Our target is a CheW-like domain-containing protein from Bacteroidota: MEKTKKPPMVSFSHFLEKFPVVELPITLAEEAHHAFSLKNDPLPALMIEQFILPLEVREVDDYTEFIPCMRIPDTQEFHAIIYWRAGLLNYQYTLACFTKKGELIDKRVIAGTFSDGQALTASVATIDEDWIISVVSGEAGAGQKLYDPSSSTAYQLELLPEGRIVNVSIE

Our starting binder is an antibody Fv: VH: EVKLVESGPELKKPGETVKISCKASGFTSDSYPINWVKQAPGKGLKWMGWIYVRYGITTYADDFKGRFAFSLETSASTAYLQINNLKNEDTATYFCARGKGAGTALAYWGQGTTLTVSS VL: DIVMTQAPATLSVTPGDRVSLSCRASQSIIKELYWYQQKSHESPRLLLKYASTLLSGIPSRFSGSGSGSDFTLTINSVEPEDVGMYYCQNIYDSPPTFGGGTKLEIK

Numbering runs sequentially along each chain. Binder residues carry VH or VL, and unlabelled residues are the target's. Every structure and effect here is a model's prediction, untested by experiment.

The site is rich in acids. VH CDR-H2 faces E158, L160 and P161, while CDR-H3 reaches two loops, one carrying E129 and D130, the other D74 through E77. VL meets that second loop too, along with R71, H79, K100 and a helix bearing S13, L16 and E17.

## Mutant 1

VH S31D/VL S94E yields a binder predicted to grip the target far less firmly than the starting design, our current lead. VH S31 rests against D130, whereas the aspartate finds no steady partner. In CDR-L3, VL S94 hydrogen-bonds to E77; the glutamate bonds to Q76 instead, with its charge close to E77. Adding acids beside acids probably brings repulsion.

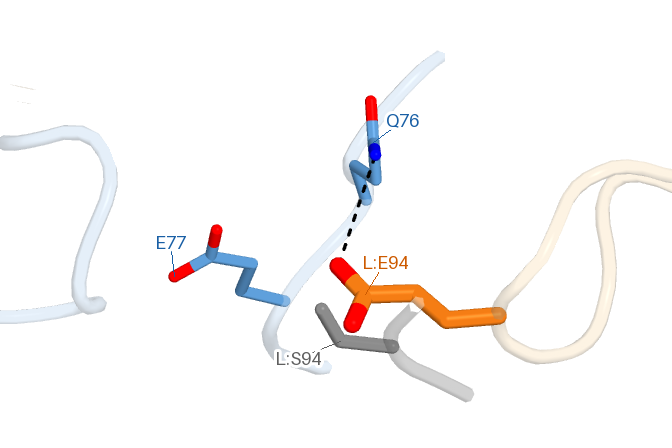
VL S94E beside Q76 and E77, with the old side chain gray, the new one orange and target residues blue. The close-ups each come from a single predicted structure, whose polar contacts are dashed; a bond that most other predictions lack is treated as absent in the text.

## Mutant 2

Once VH Y52L/VH R54L/VL I30A is introduced, the binder is predicted to become much weaker. In the current lead, VH Y52 hydrogen-bonds to E158 and VH R54 forms a salt bridge with it. Leucine can do neither. Alanine also shortens VL I30, which lies against the helix. The mutant cannot be placed reliably, so we know only the old contacts.

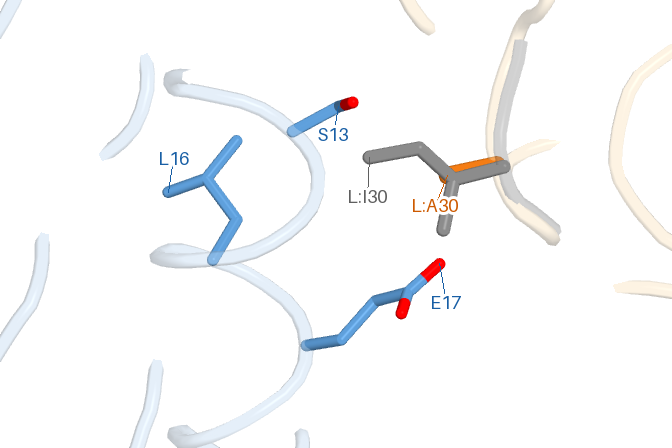
VL I30A, overlaid on the earlier design's pose, with S13, L16 and E17.

## Mutant 3

The short version for VH Y52H/VH A102F: likely much worse binding. Histidine may not reproduce the reach of VH Y52 toward E158 and P161. VH A102 nestles against D130 and W131, its backbone bonded to that of E129, and phenylalanine could crowd that spot. With no dependable model of the complex, both ideas remain guesses.

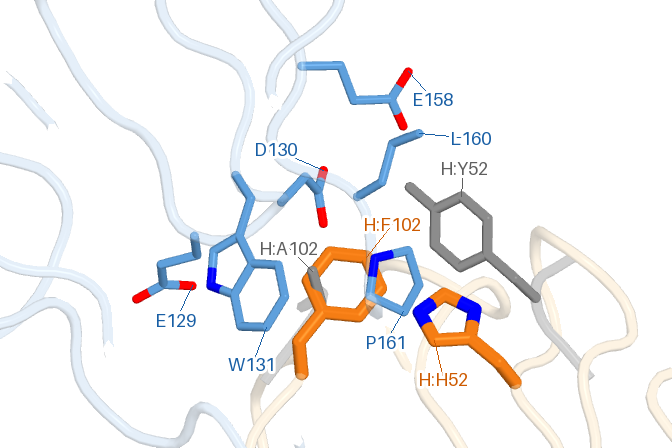
VH A102F and VH Y52H with E129, D130, W131, E158, L160 and P161.

## Mutant 4

If VH R54H/VH A102G is made, the binder is expected to bind far worse. Histidine is shorter than arginine and mostly neutral, a poor substitute in the E158 salt bridge. Glycine removes the methyl group that VH A102 sets against D130 and W131. The binding arrangement is uncertain, and either loss could matter.

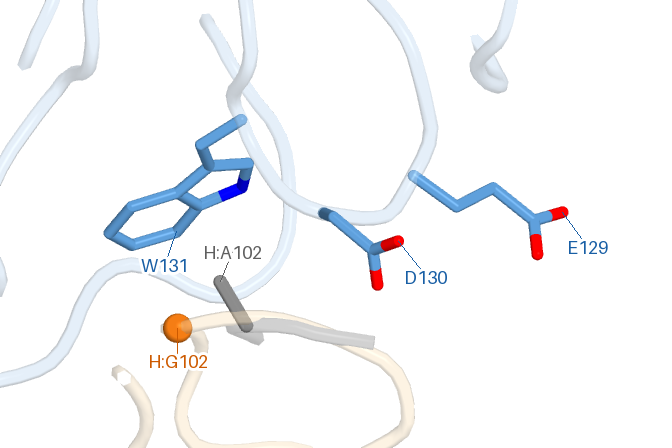
VH A102G with E129, D130 and W131.

## Mutant 5

When you put VH R54N/VL Y50L into the binder, predicted affinity falls sharply. Asparagine has no charge to offer E158. In CDR-L2, VL Y50 touches V21 and D74 and hydrogen-bonds to the D74 backbone, a bond that leucine's side chain cannot make. No trustworthy pose emerges to show which matters more.

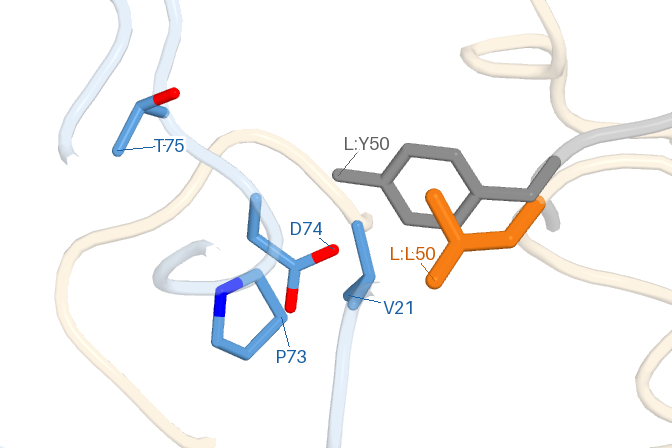
VL Y50L with V21, P73, D74 and T75.

## Mutant 6

VH Y52G/VL Y34S gives a binder with a far looser predicted grip. Glycine strips away the ring that meets P161 and the hydroxyl that meets E158. Serine keeps a hydroxyl, but probably falls short of D74, the hydrogen-bond partner of VL Y34. The model cannot settle on a placement.

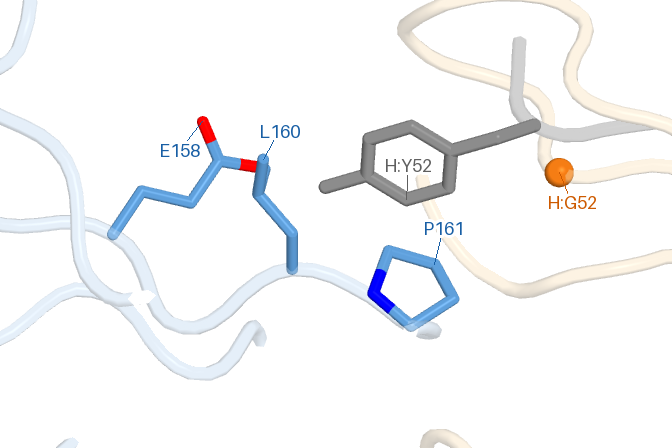
VH Y52G with E158, L160 and P161.

## Mutant 7

With VH Y55F/VL E32L introduced, we expect a much weaker binder. Phenylalanine keeps the ring that lies on L160 but lacks the hydroxyl for E158. In CDR-L1, leucine replaces the acid that pairs with R71. Leaving that arginine without its partner could be costly, though the pose is too doubtful to confirm it.

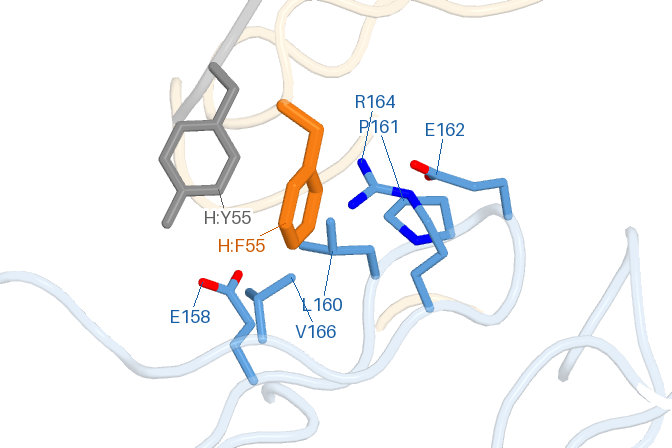
VH Y55F, overlaid on the earlier design's pose, with nearby residues including E158, L160 and P161.

## Mutant 8

For VH Y55K/VH T104G, the forecast is better binding. Lysine still leans on L160 but gives up the hydrogen bond to E158. Glycine keeps the backbone-to-backbone bond with D74, while shedding threonine's other bond there and its contact with Q76. Elsewhere, VL Y92 gains a backbone hydrogen bond to H79.

These contacts, mostly losses, do not readily explain the gain. They do suggest that the VH Y55 hydroxyl is dispensable, which points toward VL E32L in the previous mutant. Both mutations carry forward in the new current lead.

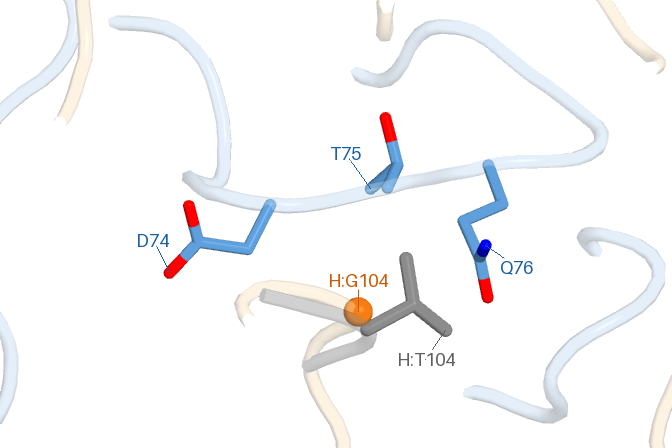
VH T104G with D74, T75 and Q76.

## Mutant 9

Make VH A102I/VL Y92H, and the binder should bind far worse, according to the model. Branched isoleucine may fit poorly where alanine meets D130 and W131. The smaller histidine may not cover L16 and H79 as VL Y92 does, or may disturb its backbone bonds to H79 and K100. We have no reliable complex to check.

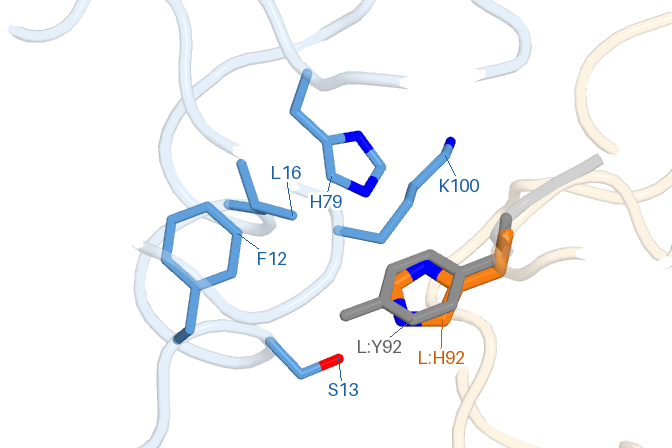
VL Y92H with F12, S13, L16, H79 and K100.

## Mutant 10

Put in VH P33F/VH A102G/VH G103S, and computed affinity drops steeply. VH P33 only grazes P161, while phenylalanine contacts both P161 and W131. Serine adds a hydrogen bond to D74. But VH G102 keeps only the backbone bond to E129, losing D130 and W131, and VH A105 comes away from D74. The missing methyl may outweigh the additions, or the new ring may strain the fit.

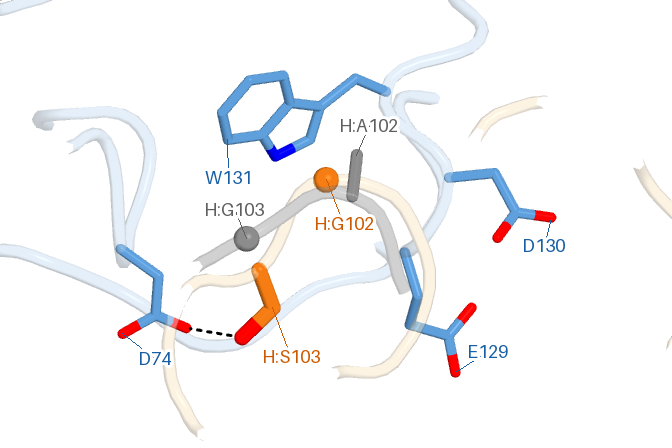
VH A102G and VH G103S with D74, E129, D130 and W131.

## Mutant 11

VH G103Y/VH G104Q/VH A105H yields a binder predicted to hold on less firmly than the current lead. Where glycine made only glancing contact, tyrosine hydrogen-bonds to E23 and the L24 backbone. Glutamine keeps the D74 backbone bond and reaches Q76 and W131, and histidine adds a hydrogen bond to D74. The richer contacts do not explain the decline; perhaps three enlarged neighbours strain CDR-H3.

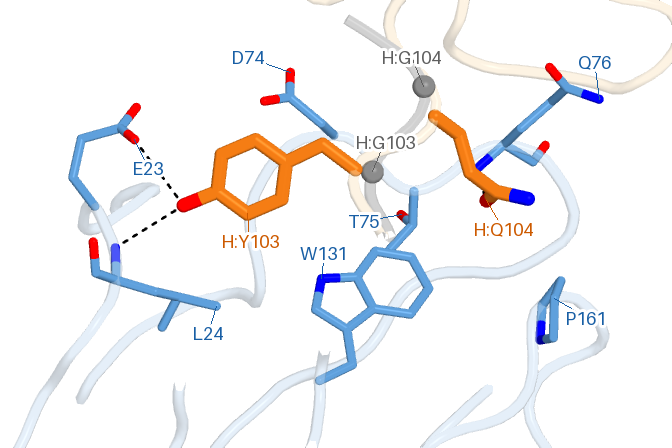
VH G103Y and VH G104Q with nearby residues including E23, L24, D74, Q76 and W131.

## Mutant 12

Once VH S31R/VH K55Y is in place, the binder is predicted to become tighter. In CDR-H1, serine only brushes the target, but arginine stretches along D130 and I132 to form a salt bridge with E158. The restored VH Y55 hydrogen-bonds to E158 again and still meets L160. Meanwhile, VH Y52 and VH R54 lose their bonds to E158, so that acid changes partners.

A long, positive side chain plausibly suits this acidic patch, where aspartate found nothing, though we cannot separate the two mutations. Together they make the new current lead.

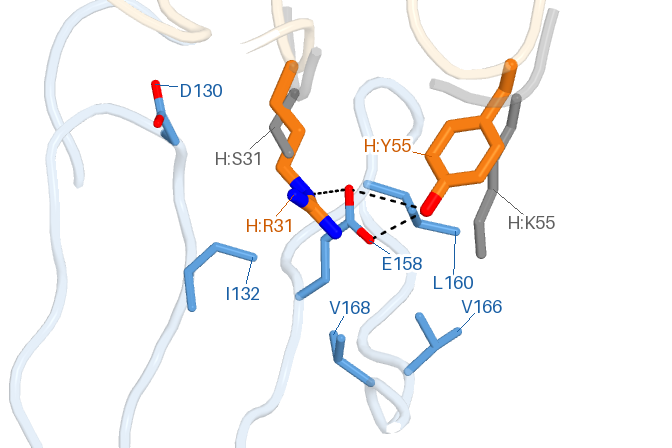
VH S31R and VH K55Y with nearby residues including D130, I132, E158 and L160.

## Mutant 13

In short, VH G103E/VL I30L likely means much worse binding. VH G103 sits near D74 and W131, so glutamate could set one acid against another. Leucine branches differently from VL I30 and might sit less well on the helix. The placement is again unreliable, leaving both explanations open.

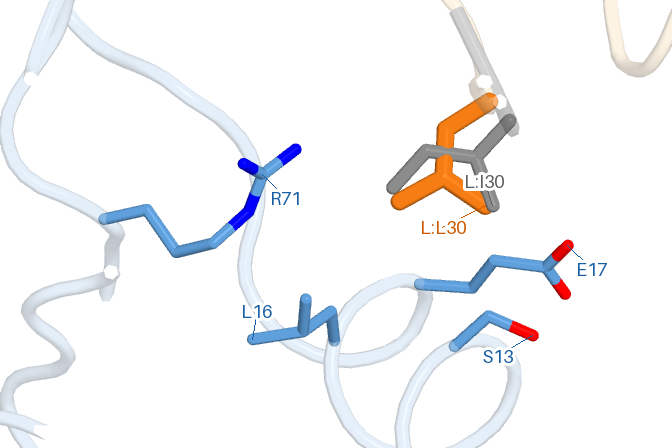
VL I30L with S13, L16, E17 and R71.

## Mutant 14

If VH G103S/VH G104H/VL E32D is made, the binder is expected to bind better. Serine turns a glancing contact into a hydrogen bond with D74. Histidine retains the D74 backbone bond, lies along D74, T75 and Q76, and hydrogen-bonds to Q76. The shorter VL D32 keeps the R71 salt bridge, and VL P96 regains contact with Q76.

VH G103S also appeared in mutant 10, so it is no guarantee of improvement. Here VH A102 is intact, and the polar additions seem to complement the loop. All three mutations join the current lead.

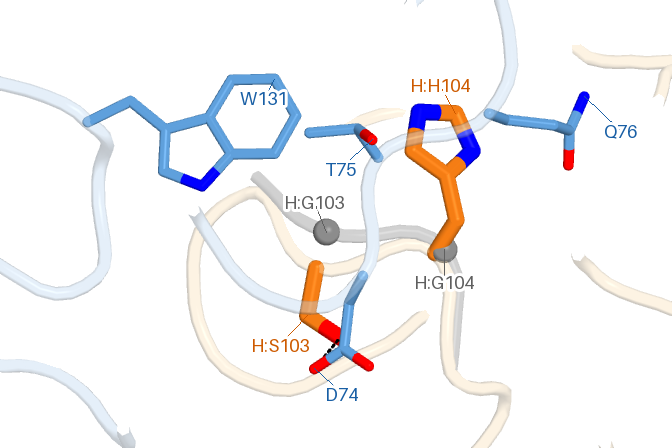
VH G104H and VH G103S with D74, T75, Q76 and W131.

## Mutant 15

When you introduce VH Y52K/VH R54N, modelled affinity falls a long way. Lysine still touches P161, as the tyrosine did, and asparagine loses only a faint contact with E158. Farther off, VH S29 loses its hydrogen bond to D130, VH R31 its close fit against E158, and VH H104 its backbone bond to D74. The original CDR-H2 pair may therefore help position the other loops.

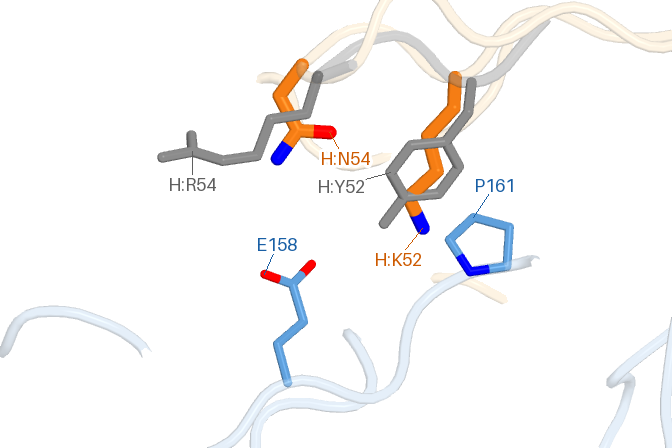
VH Y52K and VH R54N with E158 and P161.

## Mutant 16

VH S29Y/VL D32N/VL I91L leaves a binder predicted to grip far less firmly. Bulky tyrosine replaces the serine bonded to D130, and asparagine removes the charge that pairs with R71. VL I91 only skims T75 and K100. Without a credible pose we cannot assign the loss, though it echoes the earlier removal of the acid at VL 32.

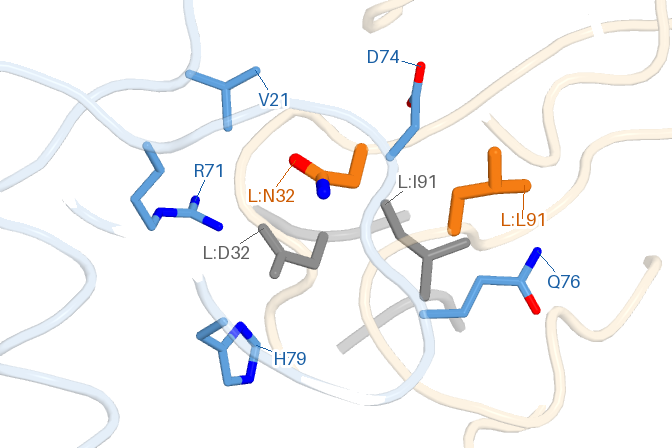
VL D32N and VL I91L with V21, R71, D74, Q76 and H79.

## What the target asks for

The best design overall is mutant 14: VH: EVKLVESGPELKKPGETVKISCKASGFTSDRYPINWVKQAPGKGLKWMGWIYVRYGITTYADDFKGRFAFSLETSASTAYLQINNLKNEDTATYFCARGKGASHALAYWGQGTTLTVSS VL: DIVMTQAPATLSVTPGDRVSLSCRASQSIIKDLYWYQQKSHESPRLLLKYASTLLSGIPSRFSGSGSGSDFTLTINSVEPEDVGMYYCQNIYDSPPTFGGGTKLEIK

It differs from the start by VH S31R/VH G103S/VH T104H/VL E32D. Its predicted binding is far better, and its interface is modelled with confidence.

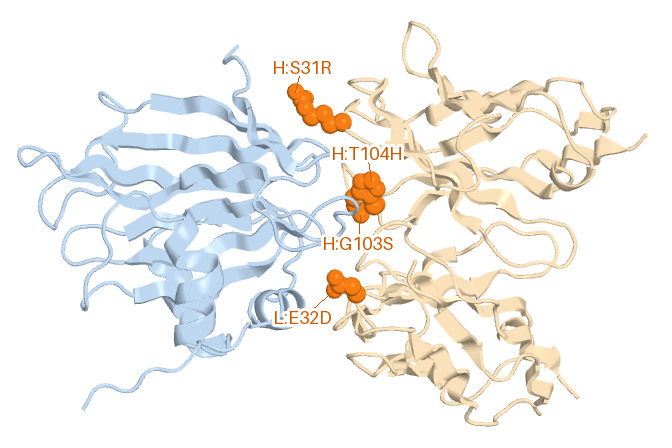
The final complex, with the target pale blue, the binder pale orange and side chains that differ from the start as orange spheres.

Every mutant combines mutations, so these preferences are inferences. Around D130 and E158, the predictions favor serine at VH 29, arginine at VH 31 and tyrosine at VH 55, although lysine is tolerated there. They favor keeping VH Y52 and VH R54, and the small VH A102 against W131, since every mutant altering any of these fares much worse.

The D74 loop appears to want hydrogen-bond donors and a positive charge: VH S103, VH H104, VL Y34, VL Y50 and VL K49. VH K100 likewise pairs with E129. R71 calls for an acid at VL 32, either glutamate or aspartate, while VL I30 and VL Y92 cover the helix.

The predictions argue against placing new acids near D74, E77 or D130, neutralizing VL 32, or loading VH 103 through 105 with large side chains all at once.